# A nanobody against a Pseudomonas DUF1652 protein

Our starting design is a 125-residue nanobody that lays its CDR loops and part of its framework along a helix of the target, while CDR3 also meets a neighbouring strand. The target is a DUF1652 domain-containing protein from the Pseudomonas syringae group.

Target sequence: MYSKPDLQRVLETAFLPSRCECVIAGETFSVKLFNPESGDIELYVTGMPLSDLASSRSIAHLVLSLREQRDLMAKMELSMRRLA

Starting design: QVQLVESGGGSVQAGGSLRLSCAASGKTPGILFTGWFRQAPGKEREGVAALYTSTGNPYYADSVKGRFTVSLDNAKNTVYLQMNSLKPEDTALYYCAAALGPGYDERGGGRGYYWGQGTQVTVSA

Here is the predicted structure of the unmutated complex.
């Protein structure tokens, strides 16, 4: 069984070399991912339920979901720049 | 804290229409571009429509062209997806996402990709 700080640390190390900040606020949490070279935000998601941090299994699912969200938005932004 | 909140989902028969809304709540630096994504059961999440605020040029997936219209109300920081001539194949969980900015500081406030929680659209034959 993992403590909350241990699970939070697992999540925060899952995106290296991108820097990940996980902040718990009441019954929800947020995640920010930063580009390690530029410092730009790669992804910011708020309002996620703490149940996503409840186990190593839920964190693995969360990591996959966050990677998908970042990739989809990055692809969309790149496509939109070509149209501009 | 900035949050994107979708609304307007529901059940409708084929051929019907729905209008989805995505409101940005809280203190926001503004929307740079915004898009709608959807995920049907057992499928990967896909882009549906997007709008670049600076140009107003929309993007639509081929499967929705001519049926869906994306628009932005700058005064309300609200993005709409008008869905007409709905088909059972449009059944999915629909997500709003936005790139908010400008402005970045070392603490990461302001700019980034933001996602809503999703709203269900069900189209029955």
């Amino acid at each position: 069984m993992y403590s909350k700080p241990d699970l939070q640390r697992v999540l925060e190390t899952a995106f290296l070399p991108s820097r990940c900040e996980c902040v718990i606020a009441g019954e929800t949490f947020s995640v920010k991912l930063f580009n390690p070279e530029s410092g730009d935000i790669e992804l910011y998601v708020t309002g996620m339920p703490l149940s996503d941090l409840a186990s190593s299994r839920s964190i693995a699912h969360l990591v996959l979901s966050l990677r998908e969200q970042r990739d989809l938005m990055a692809k969309m932004e790149l496509s939109m720049r070509r149209l501009a | 804290q900035v949050q994107l909140v979708e609304s307007g989902g529901g059940s409708v028969q084929a051929g019907g229409s729905l209008r989805l809304s995505c409101a940005a709540s809280g203190k926001t630096p503004g929307i740079l571009f915004t898009g709608w994504f959807r995920q049907a059961p057992g499928k990967e999440r896909e882009g549906v429509a997007a709008l670049y605020t600076s140009t107003g040029n929309p993007y639509y997936a081929d499967s929705v062209k001519g049926r869906f219209t994306v628009s932005l109300d700058n005064a309300k920081n609200t993005v709409y997806l008008q869905m007409n001539s709905l088909k059972p194949e449009d059944t999915a969980l629909y997500y709003c996402a936005a790139a908010l900015g400008p402005g970045y500081d070392e603490r990461g406030g302001g700019r980034g990709y933001y996602w809503g929680q999703g709203t269900q659209v069900t189209v029955s034959a």

All structures and binding outcomes here are computed predictions, and none has been measured. Residues are numbered sequentially along each chain, without an antibody numbering scheme.

The target helix presents a greasy face made of L72, M73, M76 and M80, which the binder covers with the rings of F33, F37, Y52, Y59 and W115. At the strand, binder Y113 and Y114 meet target Y44. Salt bridges join binder R45 to target E68 and binder R111 to target E77.

## CDR3 beside the target strand

Does G112D strengthen the binder's hold on the target? No, predicted binding gets weaker. G112 in CDR3 only brushes target I41, yet with aspartate there the binder finds no reliable placement. Repulsion from nearby target D40 is one possible cause, and the loss of a small, flexible residue is another.

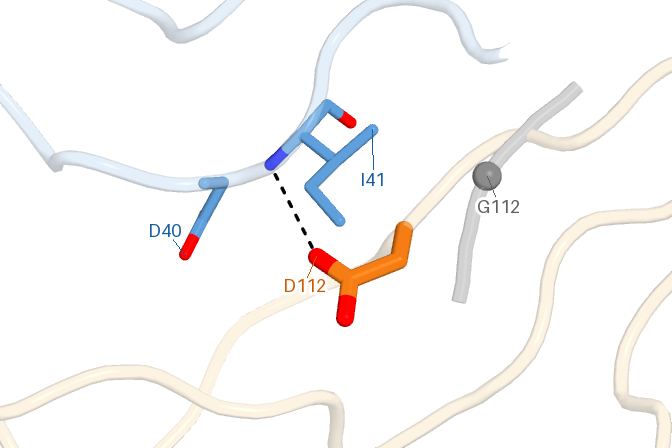
G112D beside target D40 and I41, with the old side chain gray, the new one orange and target residues blue. Each close-up shows one of several predicted models, with close polar atoms joined by dashes; the text goes by what most predictions agree on, which may be fewer bonds.

If we swap in G112V instead, does the binder hold on any differently? Yes, it is predicted to lose some hold. The light contact with target I41 again gives way to an uncertain pose. Valine carries no charge, so the likelier explanation for both mutants is that this spot needs glycine's size or backbone freedom. We keep G112.

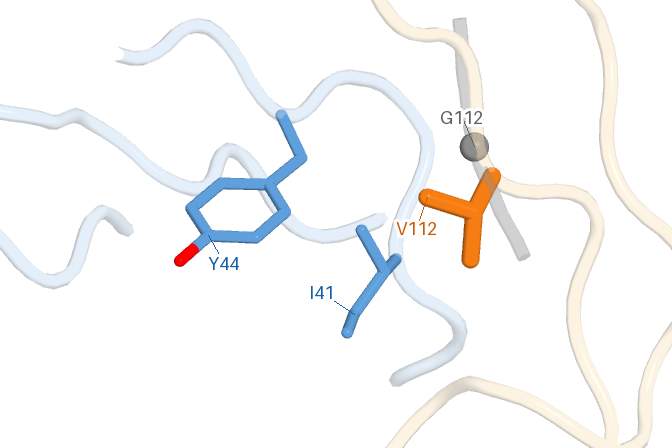
G112V with target I41 and Y44.

## The loops around the helix

Is N57D + A98K good or bad for binding? Neither, as far as the prediction can tell. In CDR2, N57 grazes target M80 and L83, while D57 grazes only M80. In CDR3, position 98 stays at the fringe of target M73, and Y113 stops packing against target A74. Both substitutions seem peripheral enough to be tolerated, and neither is kept.

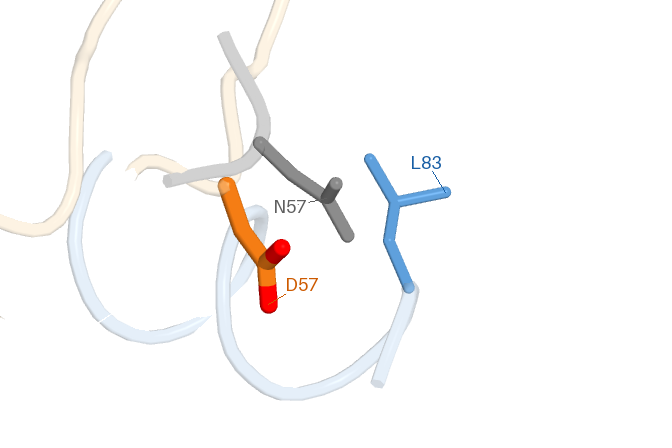
N57D near target L83.

Suppose we introduce F33G. What happens to binding? It is expected to weaken sharply. F33 in CDR1 rests against target M73, M76 and E77, and without its ring no dependable pose emerges. Flexible methionines mould well to aromatic faces, so glycine probably leaves a hole in the middle of the interface.

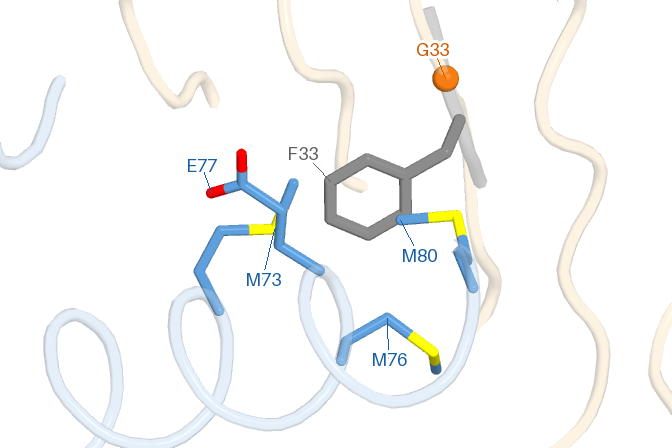
F33G facing target M73, M76, E77 and M80.

Does A98S + Y104K make the binder less effective? No, it is predicted to be far more effective, and this mutant becomes the working design. Locally, little changes: S98 skims target M73 as alanine does, and CDR3 position 104 has no lasting target contact as tyrosine or lysine.

Elsewhere, binder Q1 gains a hydrogen bond to target K32, R111 adds packing against target E77, and Y114 settles onto target I41. Binder Y113 loses its packing with target A74 and its hydrogen bond to E77. Lysine may suit the acidic neighbourhood of target D40 and E42, or the loop may sit differently, but we cannot credit either substitution alone.

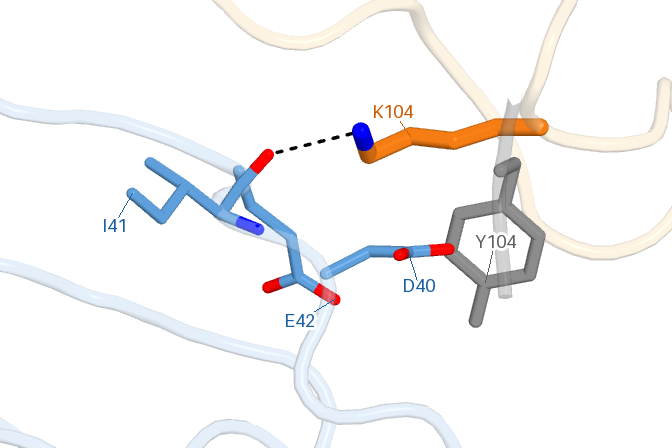
Y104K near target D40, I41 and E42, with the old binder laid onto the new pose.

## The far end of CDR3 and the CDR2 flank

Does Y114G tighten the working design's grip? No, modelled binding becomes much weaker. Y114 in CDR3 lies against target I41 and Y44, and the glycine mutant cannot be placed with any certainty. The ring likely secures this side of the interface by covering the strand's nonpolar surface.

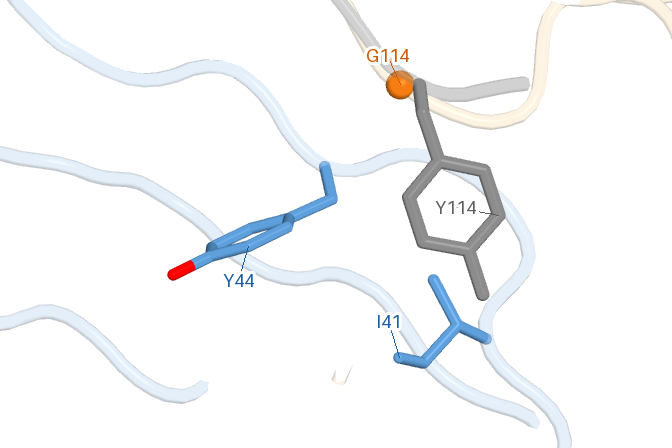
Y114G with target I41 and Y44, the mutant laid onto the earlier design's pose.

With R111W swapped in, does the hold change? Yes, the binder is predicted to lose much of it. R111 in CDR3 lies against target E77 and forms a salt bridge with it, whereas tryptophan only skims target D40, I41 and E77. Binder Y113 loses a backbone hydrogen bond with target E42 and packing against R70, though both it and binder Q1 pick up other contacts. This acidic patch appears to favor a positive charge over a large ring.

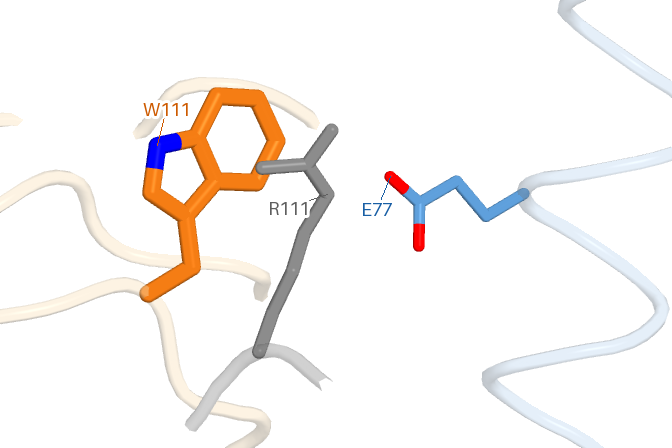
R111W beside target E77, with the old binder laid onto the new pose.

Good or bad for binding: Y59H + G112F? Very bad, by prediction. Y59 in CDR2 spans target M76, S79, M80 and L83, while G112 sits lightly by target I41 and E42. The mutant has no trustworthy pose. Our earlier results at 112 make phenylalanine a suspect, but the smaller, more polar histidine may cost something too.

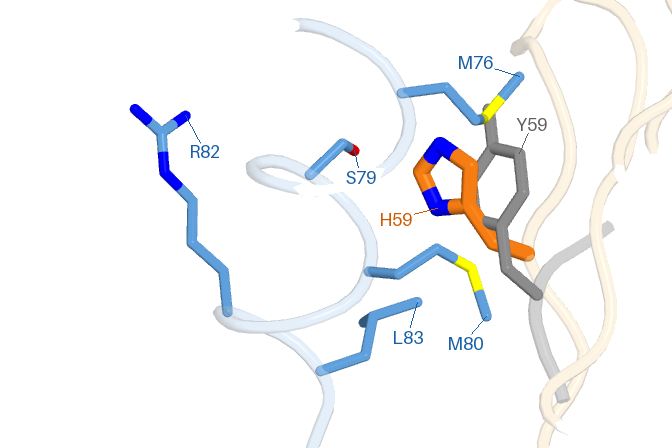
Y59H with target M76, S79, M80, R82 and L83.

## CDR2 and the middle of CDR3

What would happen if we introduced L51W? Predicted binding improves, and W51 joins S98 and K104 in the working design. L51 in CDR2 just reaches target M80, while tryptophan makes no persistent target contact at all.

The effect is therefore probably indirect. Neighbouring Y52 now packs against target M76 and L83, and binder R111 gains a backbone hydrogen bond with target I41. In exchange, binder A50 eases off target M76, and binder R45 gives up its salt bridge with target E68 and its packing against L72.

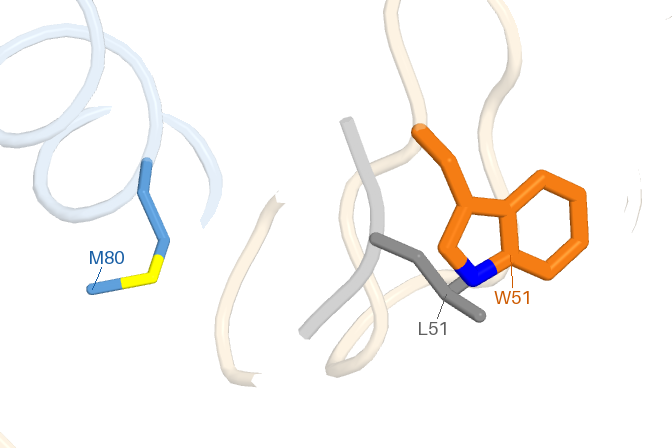
L51W near target M80.

Does G103Q leave the binder less effective? Yes, its computed binding is poorer. Neither residue at this CDR3 position keeps in touch with the target, so the contacts do not explain the loss. Glycine may allow a turn that glutamine makes less easily.

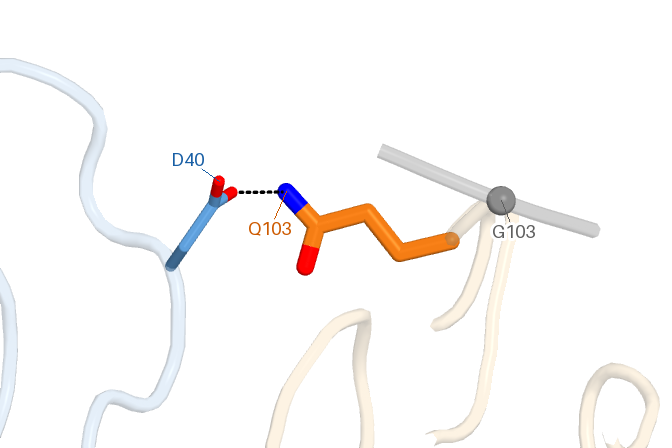
G103Q near target D40, with the old binder laid onto the new pose.

Does S54G + K104R strengthen the hold? No, it is predicted to become far weaker. CDR2 position 54 loses its faint contact with target M80, and position 104 has no steady partner either way. Binder R45 regains target E68 and L72, but F33 loses its packing with target M80, and Y52 with target M76 and L83. That aromatic packing may matter more than the recovered salt bridge, though we cannot tell which substitution disturbs it.

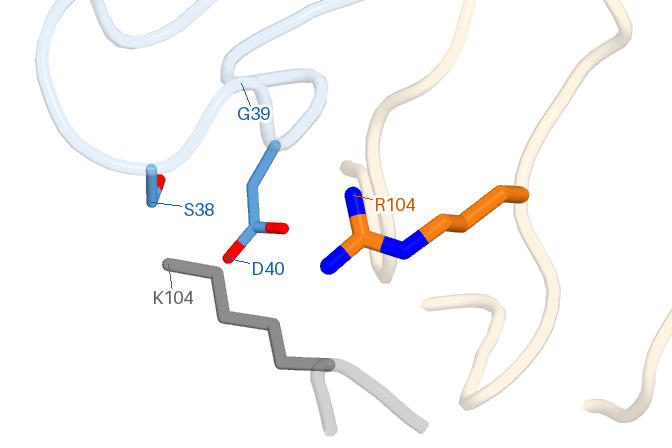
K104R near target S38, G39 and D40, with the old binder laid onto the new pose.

## Around target M73 and M76

If we swap in A50I, does the binder hold on differently? Yes, its modelled hold loosens. At the start of CDR2, isoleucine packs against target M76, which alanine scarcely reaches. However, binder Y52 loses that same methionine, and framework W115 loses a hydrogen bond to the backbone of target Q69. The new contact seems to displace more useful ones.

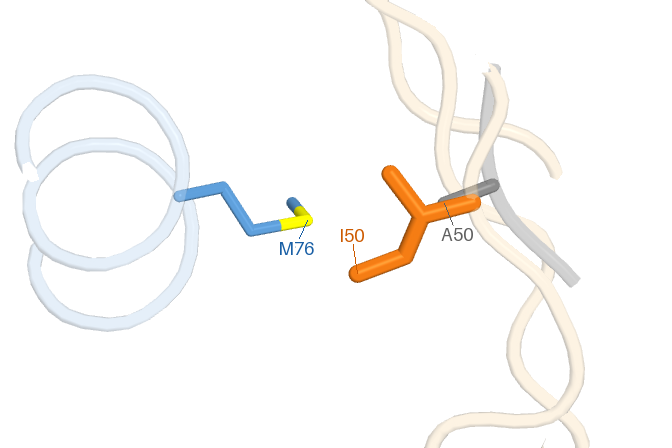
A50I against target M76.

Is T34W good or bad for binding? Bad, according to the prediction. T34 in CDR1 lightly touches target M76, while tryptophan finds no stable contact. Binder R45 gains polar bonds to target S65 and E68, and binder Y113 stops packing against target E77. Perhaps the added bulk shifts how the nanobody sits.

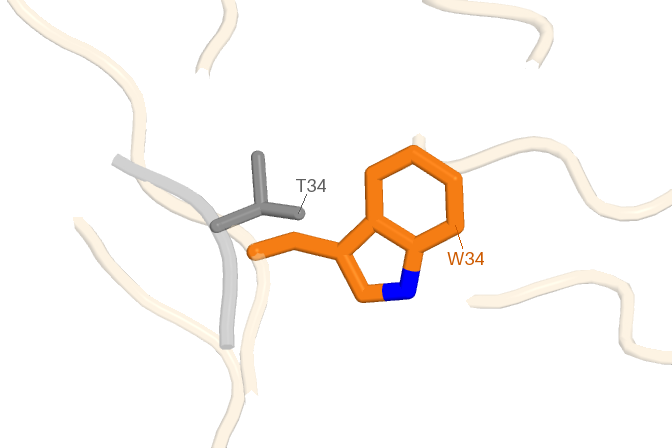
T34W, with no target residue close enough to be drawn.

Suppose R107G + Y113F goes into CDR3. What becomes of binding? It is expected to weaken greatly, and no convincing pose remains. In the working design, R107 only brushes target S38. Y113 makes backbone hydrogen bonds with target I41 and Y44, lies against M73, A74 and E77, and hydrogen-bonds to E77. Phenylalanine lacks the hydroxyl for that last bond, a plausible cost, but R107G also removes a charge and may loosen the loop.

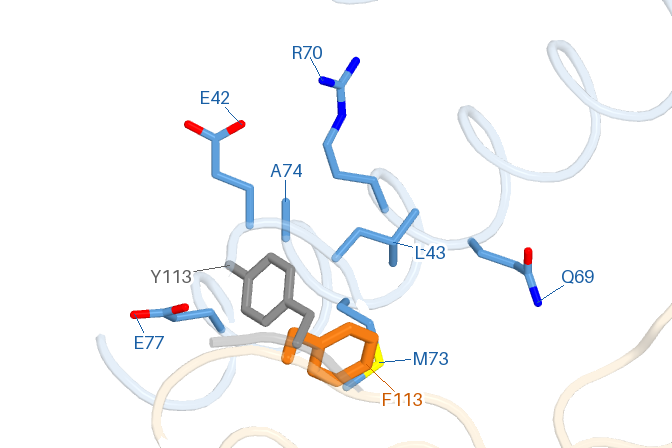
Y113F among target E42, L43, Q69, R70, M73, A74 and E77, the mutant laid onto the earlier design's pose.

Does S98F render the binder less effective? Yes, less effective in the prediction. Phenylalanine stays as marginal to target M73 as serine, while binder R45 gains contacts with target S65 and L72. Nothing here clearly explains the decline. Since lysine is tolerated at 98 in the earlier paired mutant, size alone is a doubtful answer.

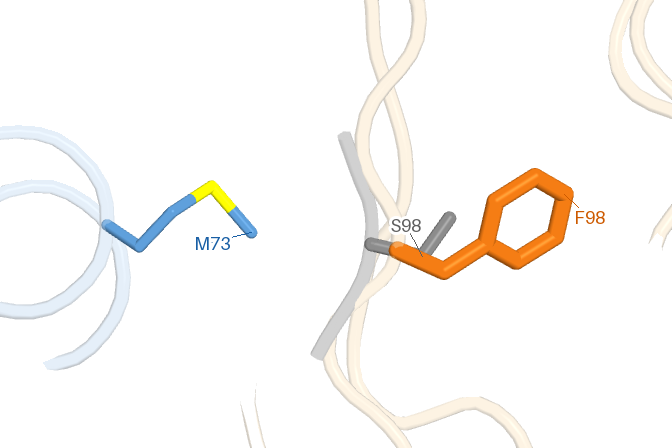
S98F near target M73.

Does L32I + A97Y give a firmer hold? No, predicted binding is far weaker. CDR1 position 32 keeps only a glancing contact with target M80. At the base of CDR3, A97 packs against target M73, and tyrosine extends to M76 as well. Binder R45 gains target S65 and L72, but Y52 loses target M76, and W115 loses target V45 and its bond to the Q69 backbone. Crowding by tyrosine is a reasonable guess, although L32I is never tested separately.

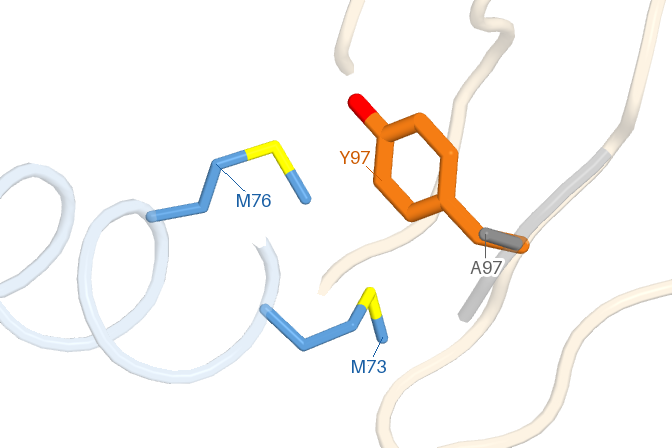
A97Y against target M73 and M76.

## The whole interface

The best design overall carries L51W + A98S + Y104K. It is predicted to bind far better than the start, with moderate confidence in the modelled interface.

Final design: QVQLVESGGGSVQAGGSLRLSCAASGKTPGILFTGWFRQAPGKEREGVAAWYTSTGNPYYADSVKGRFTVSLDNAKNTVYLQMNSLKPEDTALYYCASALGPGKDERGGGRGYYWGQGTQVTVSA

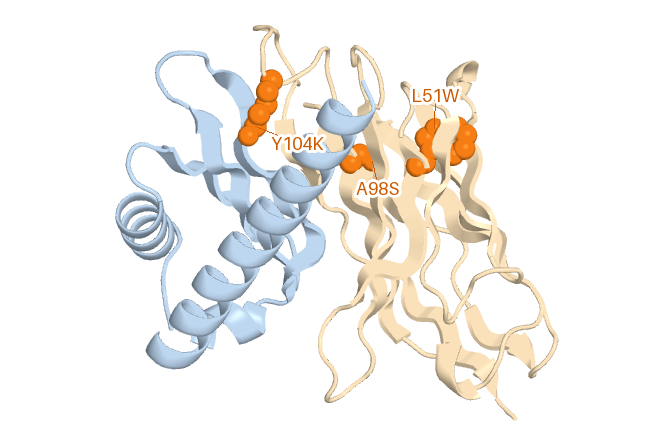
The final complex, with the target pale blue, the binder pale orange and the side chains changed by L51W + A98S + Y104K as orange spheres.

So what does this target want? Along its methionine-rich helix, the predictions favor aromatic side chains at binder positions 33, 37 and 52, with small residues at 50 and probably 97 to leave room for their neighbours. Along its strand, they favor backbone pairing by binder R111, Y113 and W115, with glycine at 112 and a ring at 114 to cover target I41 and Y44. The rings of Y113 and W115 also reach the helix, tying the two surfaces together. Position 111 appears to need a positive charge, which pairs with target E77 at the start and D40 in the final design.

Away from direct contact, the predictions favor keeping W51, G103, T34 and the pair S98 and K104. They disfavor stripping the rings from 33 or 114, adding a side chain at 112, and gaining a new contact at the expense of those that Y52 and W115 already make.